Reading the interface between a minibinder and OLMES_4130

The target is OLMES_4130, a bacterial protein of the UPF0250 family. Its binding site combines one face of a helix, several neighboring strands and loops, and the N-terminal tail.

The target sequence, which may be one domain of the protein: MSQPEAPKIEFPCDYPIKIIGDAAPDFKDFVVRVLTKHAPDLDHGKITMNSSRNGKFLSVRVTIVATGKPQLEALFEDLKSSGRVHMVL

The starting binder, a helical design of 91 residues: SKLSEKFYDAMRQFLILYGSSNLPKKTLKQIAKKIASEMKSEEEAKENAKFLKEAEDEGMFDDLSKNMQLFLRILRKELLKQAKKIKKESQ

Computed backbone of the complex, before any changes:
Amino acid sequence: MSQPEAPKIEFPCDYPIKIIGDAAPDFKDFVVRVLTKHAPDLDHGKITMNSSRNGKFLSVRVTIVATGKPQLEALFEDLKSSGRVHMVL
Amino acid sequence: SKLSEKFYDAMRQFLILYGSSNLPKKTLKQIAKKIASEMKSEEEAKENAKFLKEAEDEGMFDDLSKNMQLFLRILRKELLKQAKKIKKESQ
Repeated sequence: MSQPEAPKIEFPCDYPIKIIGDAAPDFKDFVVRVLTKHAPDLDHGKITMNSSRNGKFLSVRVTIVATGKPQLEALFEDLKSSGRVHMVL
Repeated sequence: SKLSEKFYDAMRQFLILYGSSNLPKKTLKQIAKKIASEMKSEEEAKENAKFLKEAEDEGMFDDLSKNMQLFLRILRKELLKQAKKIKKESQ
């Protein structure tokens, strides 16, 4: 089954993402380290973190400068390999 | 609950391909059905559906686009359908 036609993304672009994982004291620091590795122009002052009402999960929101699909794929794989991230949106 | 590699991978691919797109509901349902079909156990499908419901109820999705919020609601429904399908096939 073919996938629907997607709009073409022109790189570089500002790419907003939301990273959701299990709550832990170091979750933000972990996410920031991975983001900095793959998107070194990150504006650290505009990174936000929110917790779920029950405190089970944390989310980190950030806008990175995306330079291409390979960069995004490497970033998402790096986040996945930790076992700490449920979802990237 | 345990992280699901297949769920993560399918959502990653959706984000890269369609991240800011405003897709028709029929298209969102097709994508959601494909993602749900990757769940090979009743427990995996139910755990991801439970996570999506909890995250939605706790406001974690409120700042996402309306199209993405609709997609996530459709995806939860398709995961629950997949869980029922697997349970019925195991009987």

Every structure and every judgment of binding here comes from computation, not experiment. Each mutant carries one substitution in the binder and is compared with the parent sequence, meaning the best design up to that point.

What happens when L15R puts arginine into the binder's first helix? The mutant is a better predicted binder. Leu15 lies against the target's Phe76, Val88 and Leu89, and its backbone hydrogen-bonds to target Tyr15. Arginine keeps all but the Val88 contact and adds hydrogen bonds to the target's Tyr15 and the backbone of Pro16 and Leu89. Its long stem probably stands in for leucine while its tip reaches polar partners. L15R is carried forward.

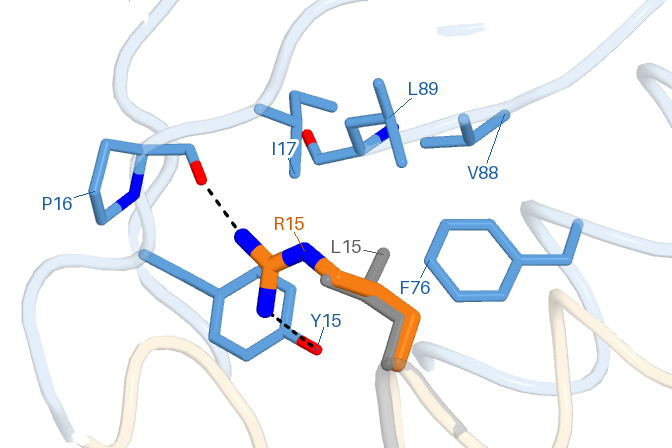
L15R, with the old side chain gray, the new one orange, and target residues including Tyr15, Pro16 and Leu89 blue. Here and below, any dashes link polar atoms that lie close in one sampled model; the description keeps to bonds found in a majority of the models.

Does E58S, in the third helix, change the ranking? Not appreciably. Glu58 makes hydrogen bonds along the target loop from Ser52 to Asn54. Serine retains only a backbone hydrogen bond with target Arg53 and contact with Asn54, suggesting that the glutamate's extra bonds add little net benefit. Glu58 stays.

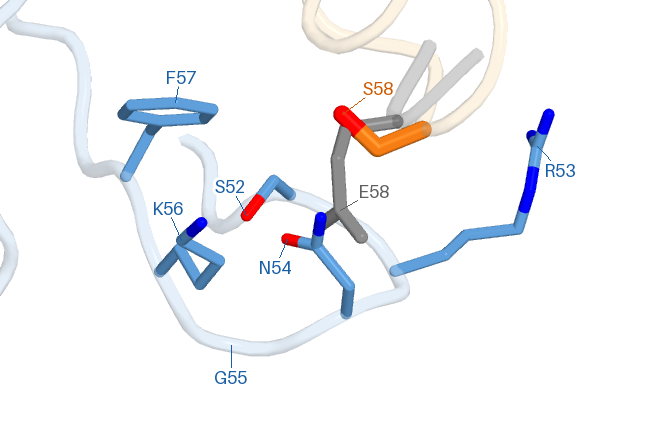
E58S beside target residues Ser52 through Phe57.

How does an aromatic ring fare at position 15, through R15F? It ranks lower. Phenylalanine touches only target Leu89 and loses all of arginine's hydrogen bonds, which a nonpolar ring has no means of replacing.

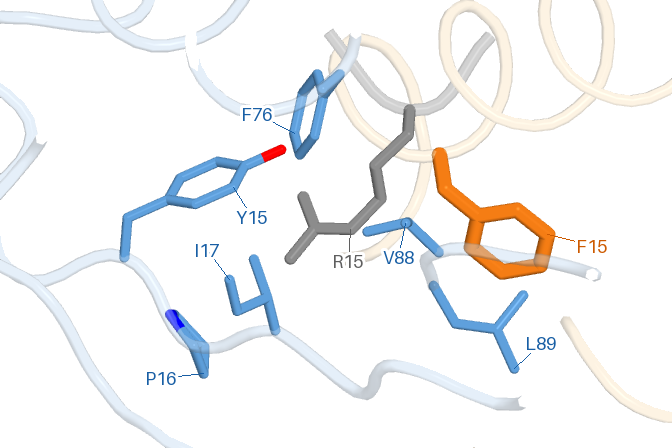
R15F with the target's Tyr15, Pro16, Phe76 and Leu89.

What if Y8F removes a hydroxyl from the first helix? The prediction is about the same, and Tyr8 is kept. The hydrogen bond to the backbone of target Phe76 disappears, but the ring remains among the target's Phe76, Lys80, Val85, Met87 and Val88. The ring seems to matter more than its hydroxyl.

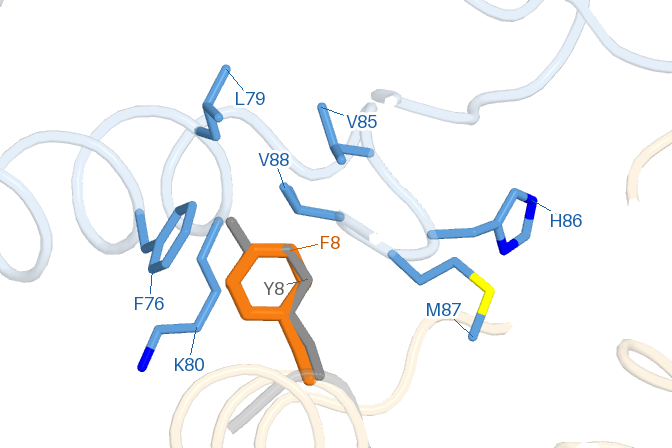
Y8F among the target's Phe76, Lys80, Met87 and Val88.

And if F7Y adds a hydroxyl next door? This mutant is less likely to bind, by the model. Phe7 rests on target Met87, whereas tyrosine meets target Phe76 in a shifted pose, and the binder's Tyr8 loses its own hold on Phe76. A polar tip may be a poor match for the surface around the methionine.

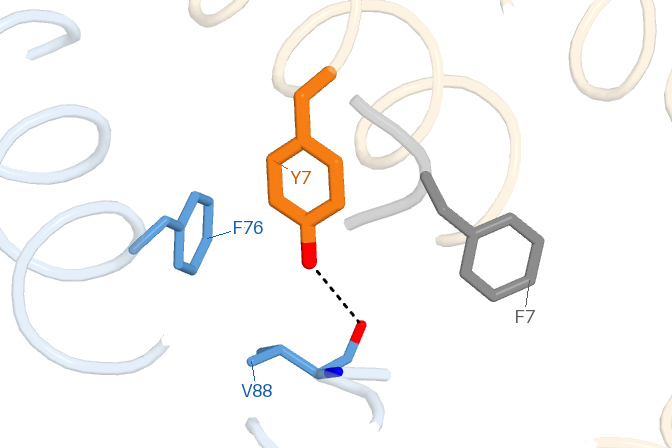
F7Y near target Phe76 and Val88, with the old binder laid onto the new pose.

What comes of trimming a first-helix side chain with R12A? The design ranks higher. Arg12 touches target Phe76 and forms a salt bridge with target Glu77. Alanine gives up the bridge but still touches the ring, and the binder's Tyr8 gains contact with target His86. A small residue may let the helix settle more comfortably. R12A joins the parent sequence.

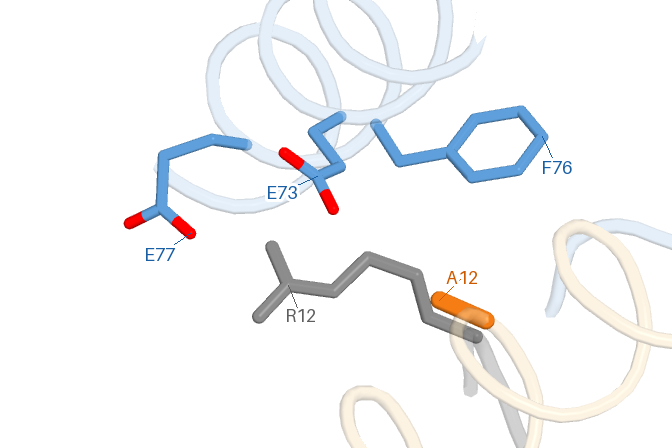
R12A facing the target's Glu73, Phe76 and Glu77.

Does S21K, in the loop after the first helix, make a difference? The mutant ranks level with the parent sequence and is set aside. Lysine makes fuller contact with target Pro7, which serine only grazes, while the binder's Arg15 loses a hydrogen bond to target Tyr15.

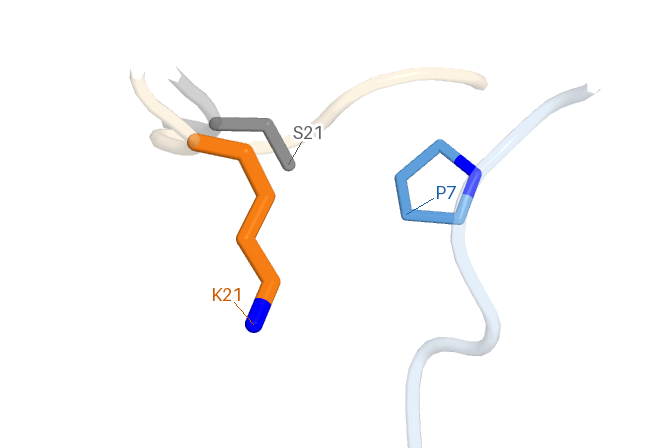
S21K beside target Pro7.

What about L64I, in the loop after the third helix? Predicted binding is essentially unchanged, so leucine stays. Both isomers merely brush the target's Lys18 and Leu89, so moving the branch point probably alters little.

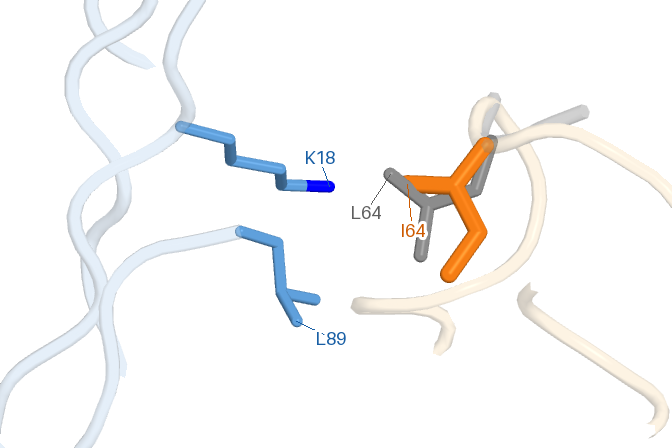
L64I near the target's Lys18 and Leu89.

How does the third helix respond to F51Y? The ranking holds steady, and Phe51 is retained. Phenylalanine sits against the target's Phe57, His86 and Met87. Tyrosine keeps the first two and hydrogen-bonds to His86, but both it and the binder's Phe7 lose Met87. The gains and losses may cancel.

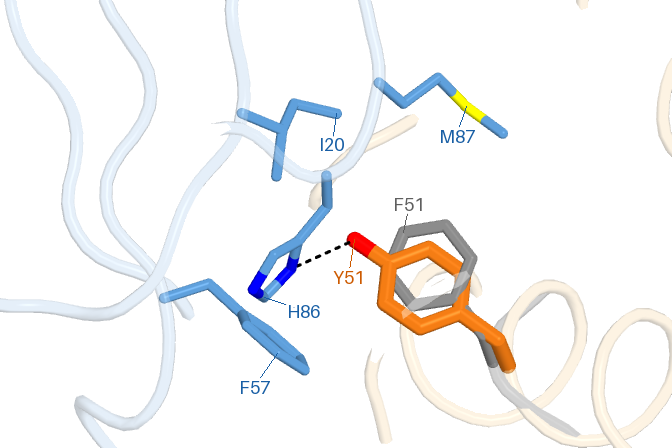
F51Y with the target's Phe57, His86 and Met87.

What does K34N do in the second helix? It makes the design more likely to bind, by the model. Lys34 hardly reaches target Met1, while asparagine lies against it and hydrogen-bonds to the backbone of target Ser2. The short, neutral amide plausibly helps secure the target's tail. K34N is carried forward.

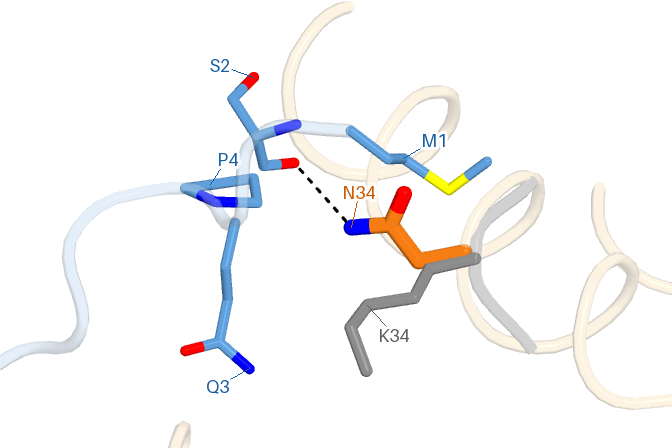
K34N alongside target residues Met1 through Pro4.

Back on the first helix, what follows from A12F? The result is a poorer predicted binder. Alanine touches only target Phe76, and phenylalanine extends to the target's Leu72 and Glu73 as well. However, the binder's Arg15 loses its backbone hydrogen bond to target Tyr15, and its Ile16 loses the target's Lys69 and Glu73. The ring appears to gain contacts at its neighbors' expense.

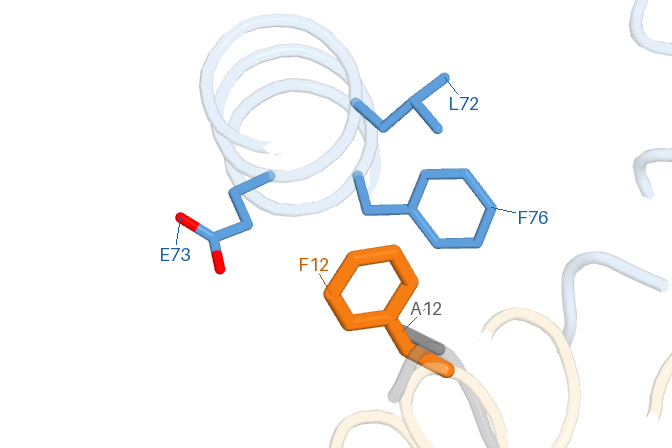
A12F facing the target's Leu72, Glu73 and Phe76.

How does tryptophan compare, in A12W? It too ranks below the parent sequence. It adds target Glu73 to alanine's contact with Phe76, but the binder's Arg15 and Ile16 suffer the same losses. With alanine outranking arginine and both rings, space here seems limited.

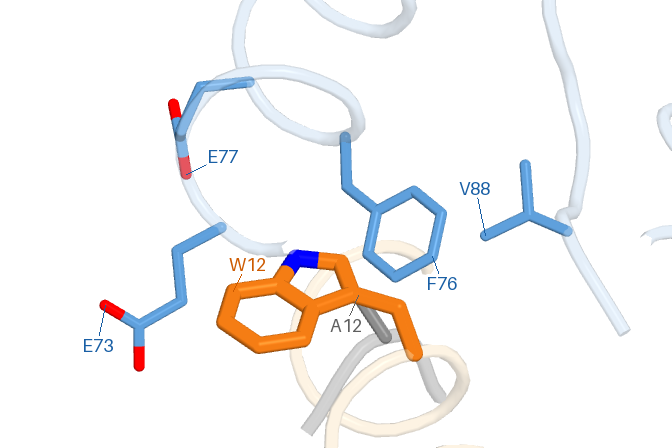
A12W with the target's Glu73, Phe76, Glu77 and Val88.

What does R15F do now that Ala12 and Asn34 are present? Again the mutant ranks lower. This time the ring lies against the target's Tyr15, Ile17, Phe76 and Leu89, and the backbone hydrogen bond survives. Arginine's side-chain bonds to target Tyr15 and Pro16 are gone, which points to them as its advantage over both leucine and phenylalanine.

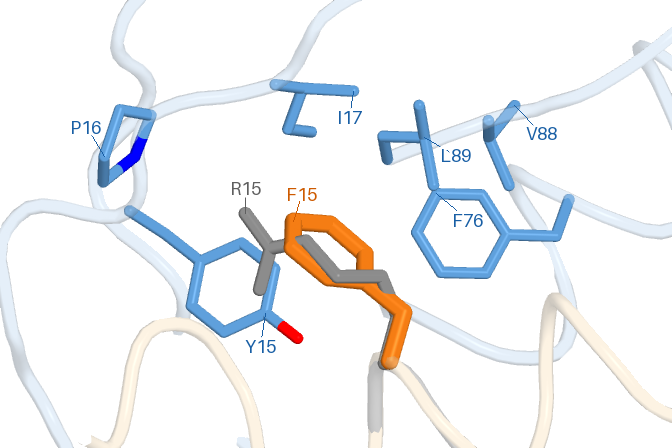
R15F among the target's Tyr15, Ile17, Phe76 and Leu89.

What happens when F7D places an acid in the first helix? The mutant is far less likely to bind, by the model. Aspartate loses phenylalanine's contact with target Met87 and finds no lasting partner, while the binder's Tyr8 parts from the target's Val85, His86 and Met87. Together with F7Y, this suggests that the position needs a nonpolar side chain.

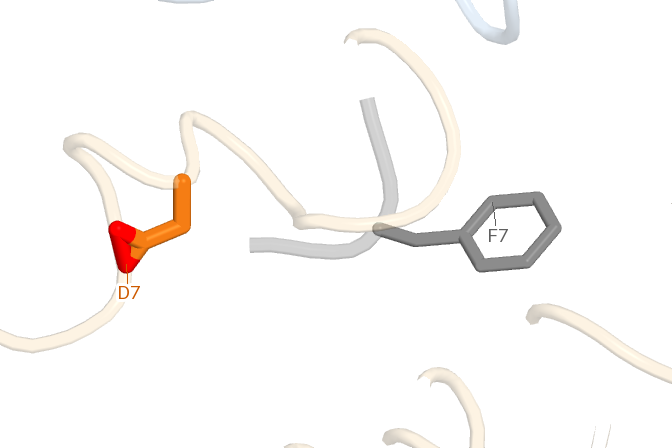
F7D, with the old binder laid onto the new pose and no target residue near enough to draw.

One helical turn along, what is the effect of M11Q? It yields a poorer predicted binder. Both side chains touch target Met87, and the binder's Tyr8 loses target His86 while other contacts form, so the contacts alone give no clear explanation. A polar amide may simply suit Met87 less well than a greasy thioether does.

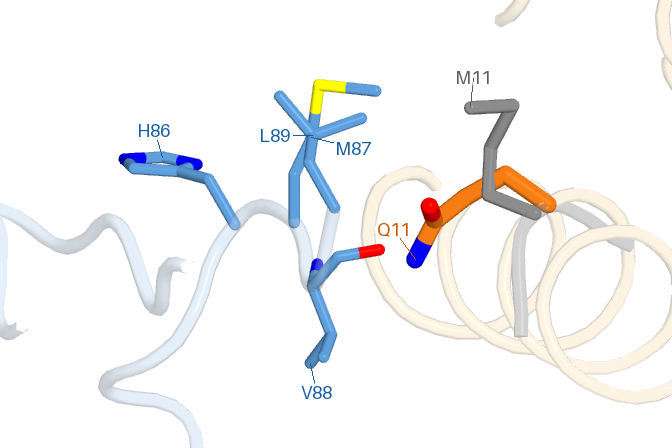
M11Q beside target residues His86 through Leu89.

Does a ring in the loop after the first helix, S21Y, move the prediction? It stays about level, and serine remains. Tyrosine loses even serine's faint touch on target Pro7 and makes no consistent contact. As with lysine, the position looks peripheral.

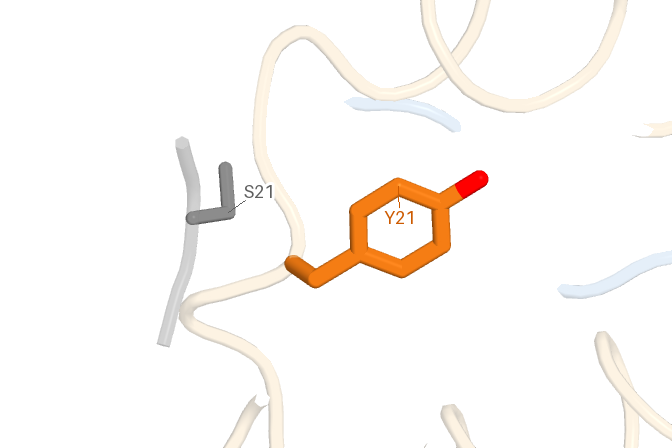
S21Y, with the old binder laid onto the new pose and no target residue within drawing range.

What of Y18W, late in the first helix? The two designs rank about equally, so Tyr18 stays. Tyrosine lies along the target's Pro4, Ala6 and Pro7 and hydrogen-bonds to the backbone of Pro4. Tryptophan loses that bond and covers the target's Gln3, Pro4 and Ala6. Either ring apparently gives the tail an adequate surface.

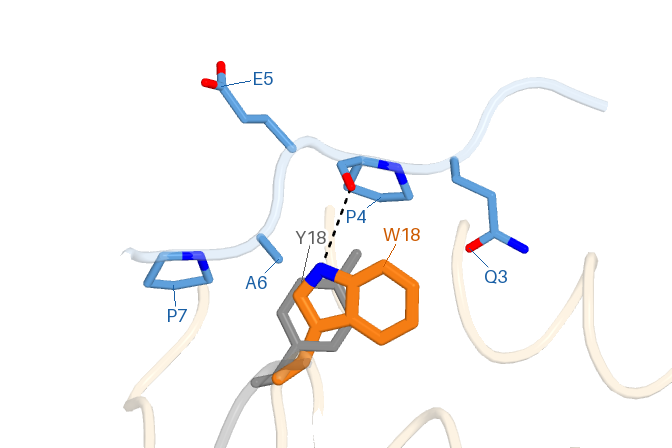
Y18W alongside target residues Gln3 through Pro7.

How does I16W, also in the first helix, turn out? It ranks lower. Ile16 fits against Lys69, Leu72, Glu73 and Phe76 on the target helix. Tryptophan leaves the last two for the target's Ile9 and Phe11, and the binder's Arg15 loses its backbone hydrogen bond. The larger ring probably disturbs how the helices meet.

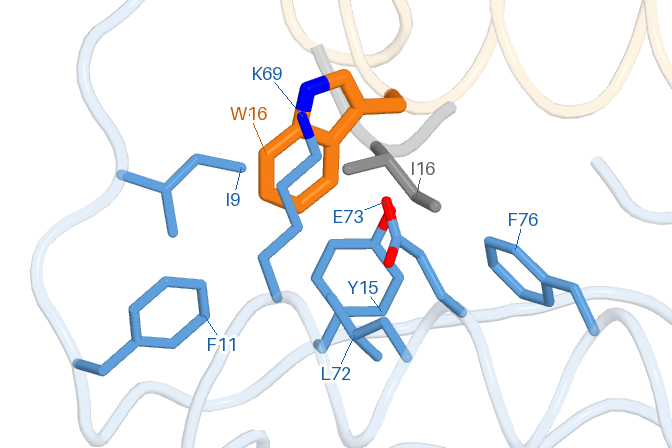
I16W with the target's Ile9, Phe11, Lys69, Leu72 and Phe76.

And what does I16Q do at the same position? By the model, this mutant is less likely to bind. Of isoleucine's partners, glutamine keeps only target Phe76, and the binder's Arg15 again loses its backbone hydrogen bond. Both results suggest that a compact hydrophobic side chain fits best.

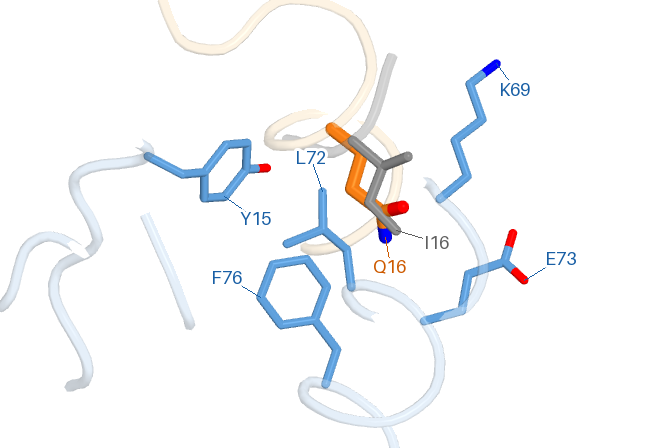
I16Q facing the target's Lys69, Leu72, Glu73 and Phe76.

The best design overall combines L15R, R12A and K34N. It ranks far higher than the start, and its interface is predicted with confidence.

Its sequence: SKLSEKFYDAMAQFRILYGSSNLPKKTLKQIAKNIASEMKSEEEAKENAKFLKEAEDEGMFDDLSKNMQLFLRILRKELLKQAKKIKKESQ

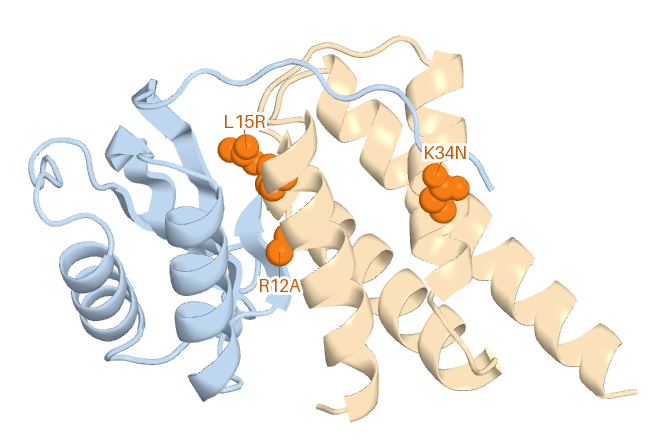
The whole final complex, with the target pale blue, the binder pale orange and the side chains that differ from the start as orange spheres.

The predictions favor a binder whose first helix covers the target's Phe76 and the stretch from Met87 to Leu89. On that helix they prefer a nonpolar ring at position 7, an aromatic residue at 8, methionine over glutamine at 11, a small residue at 12 and a compact hydrophobic one at 16. They also favor hydrogen bonds to the target's backbone, from arginine at binder position 15 and asparagine at 34.

Around this core, binder positions 18 and 51 accept either ring tried, and 21, 58 and 64 tolerate the changes made. The binder's Met60 and Phe61 cover target Ile20, and its Asp9, Asp62 and Asp63 form modelled salt bridges, though no mutant tests their worth. The changes to avoid, by the model, are polarity at 7, 11 or 16, bulk at 12 or 16, a nonpolar replacement for Arg15 and, above all, an acid at position 7.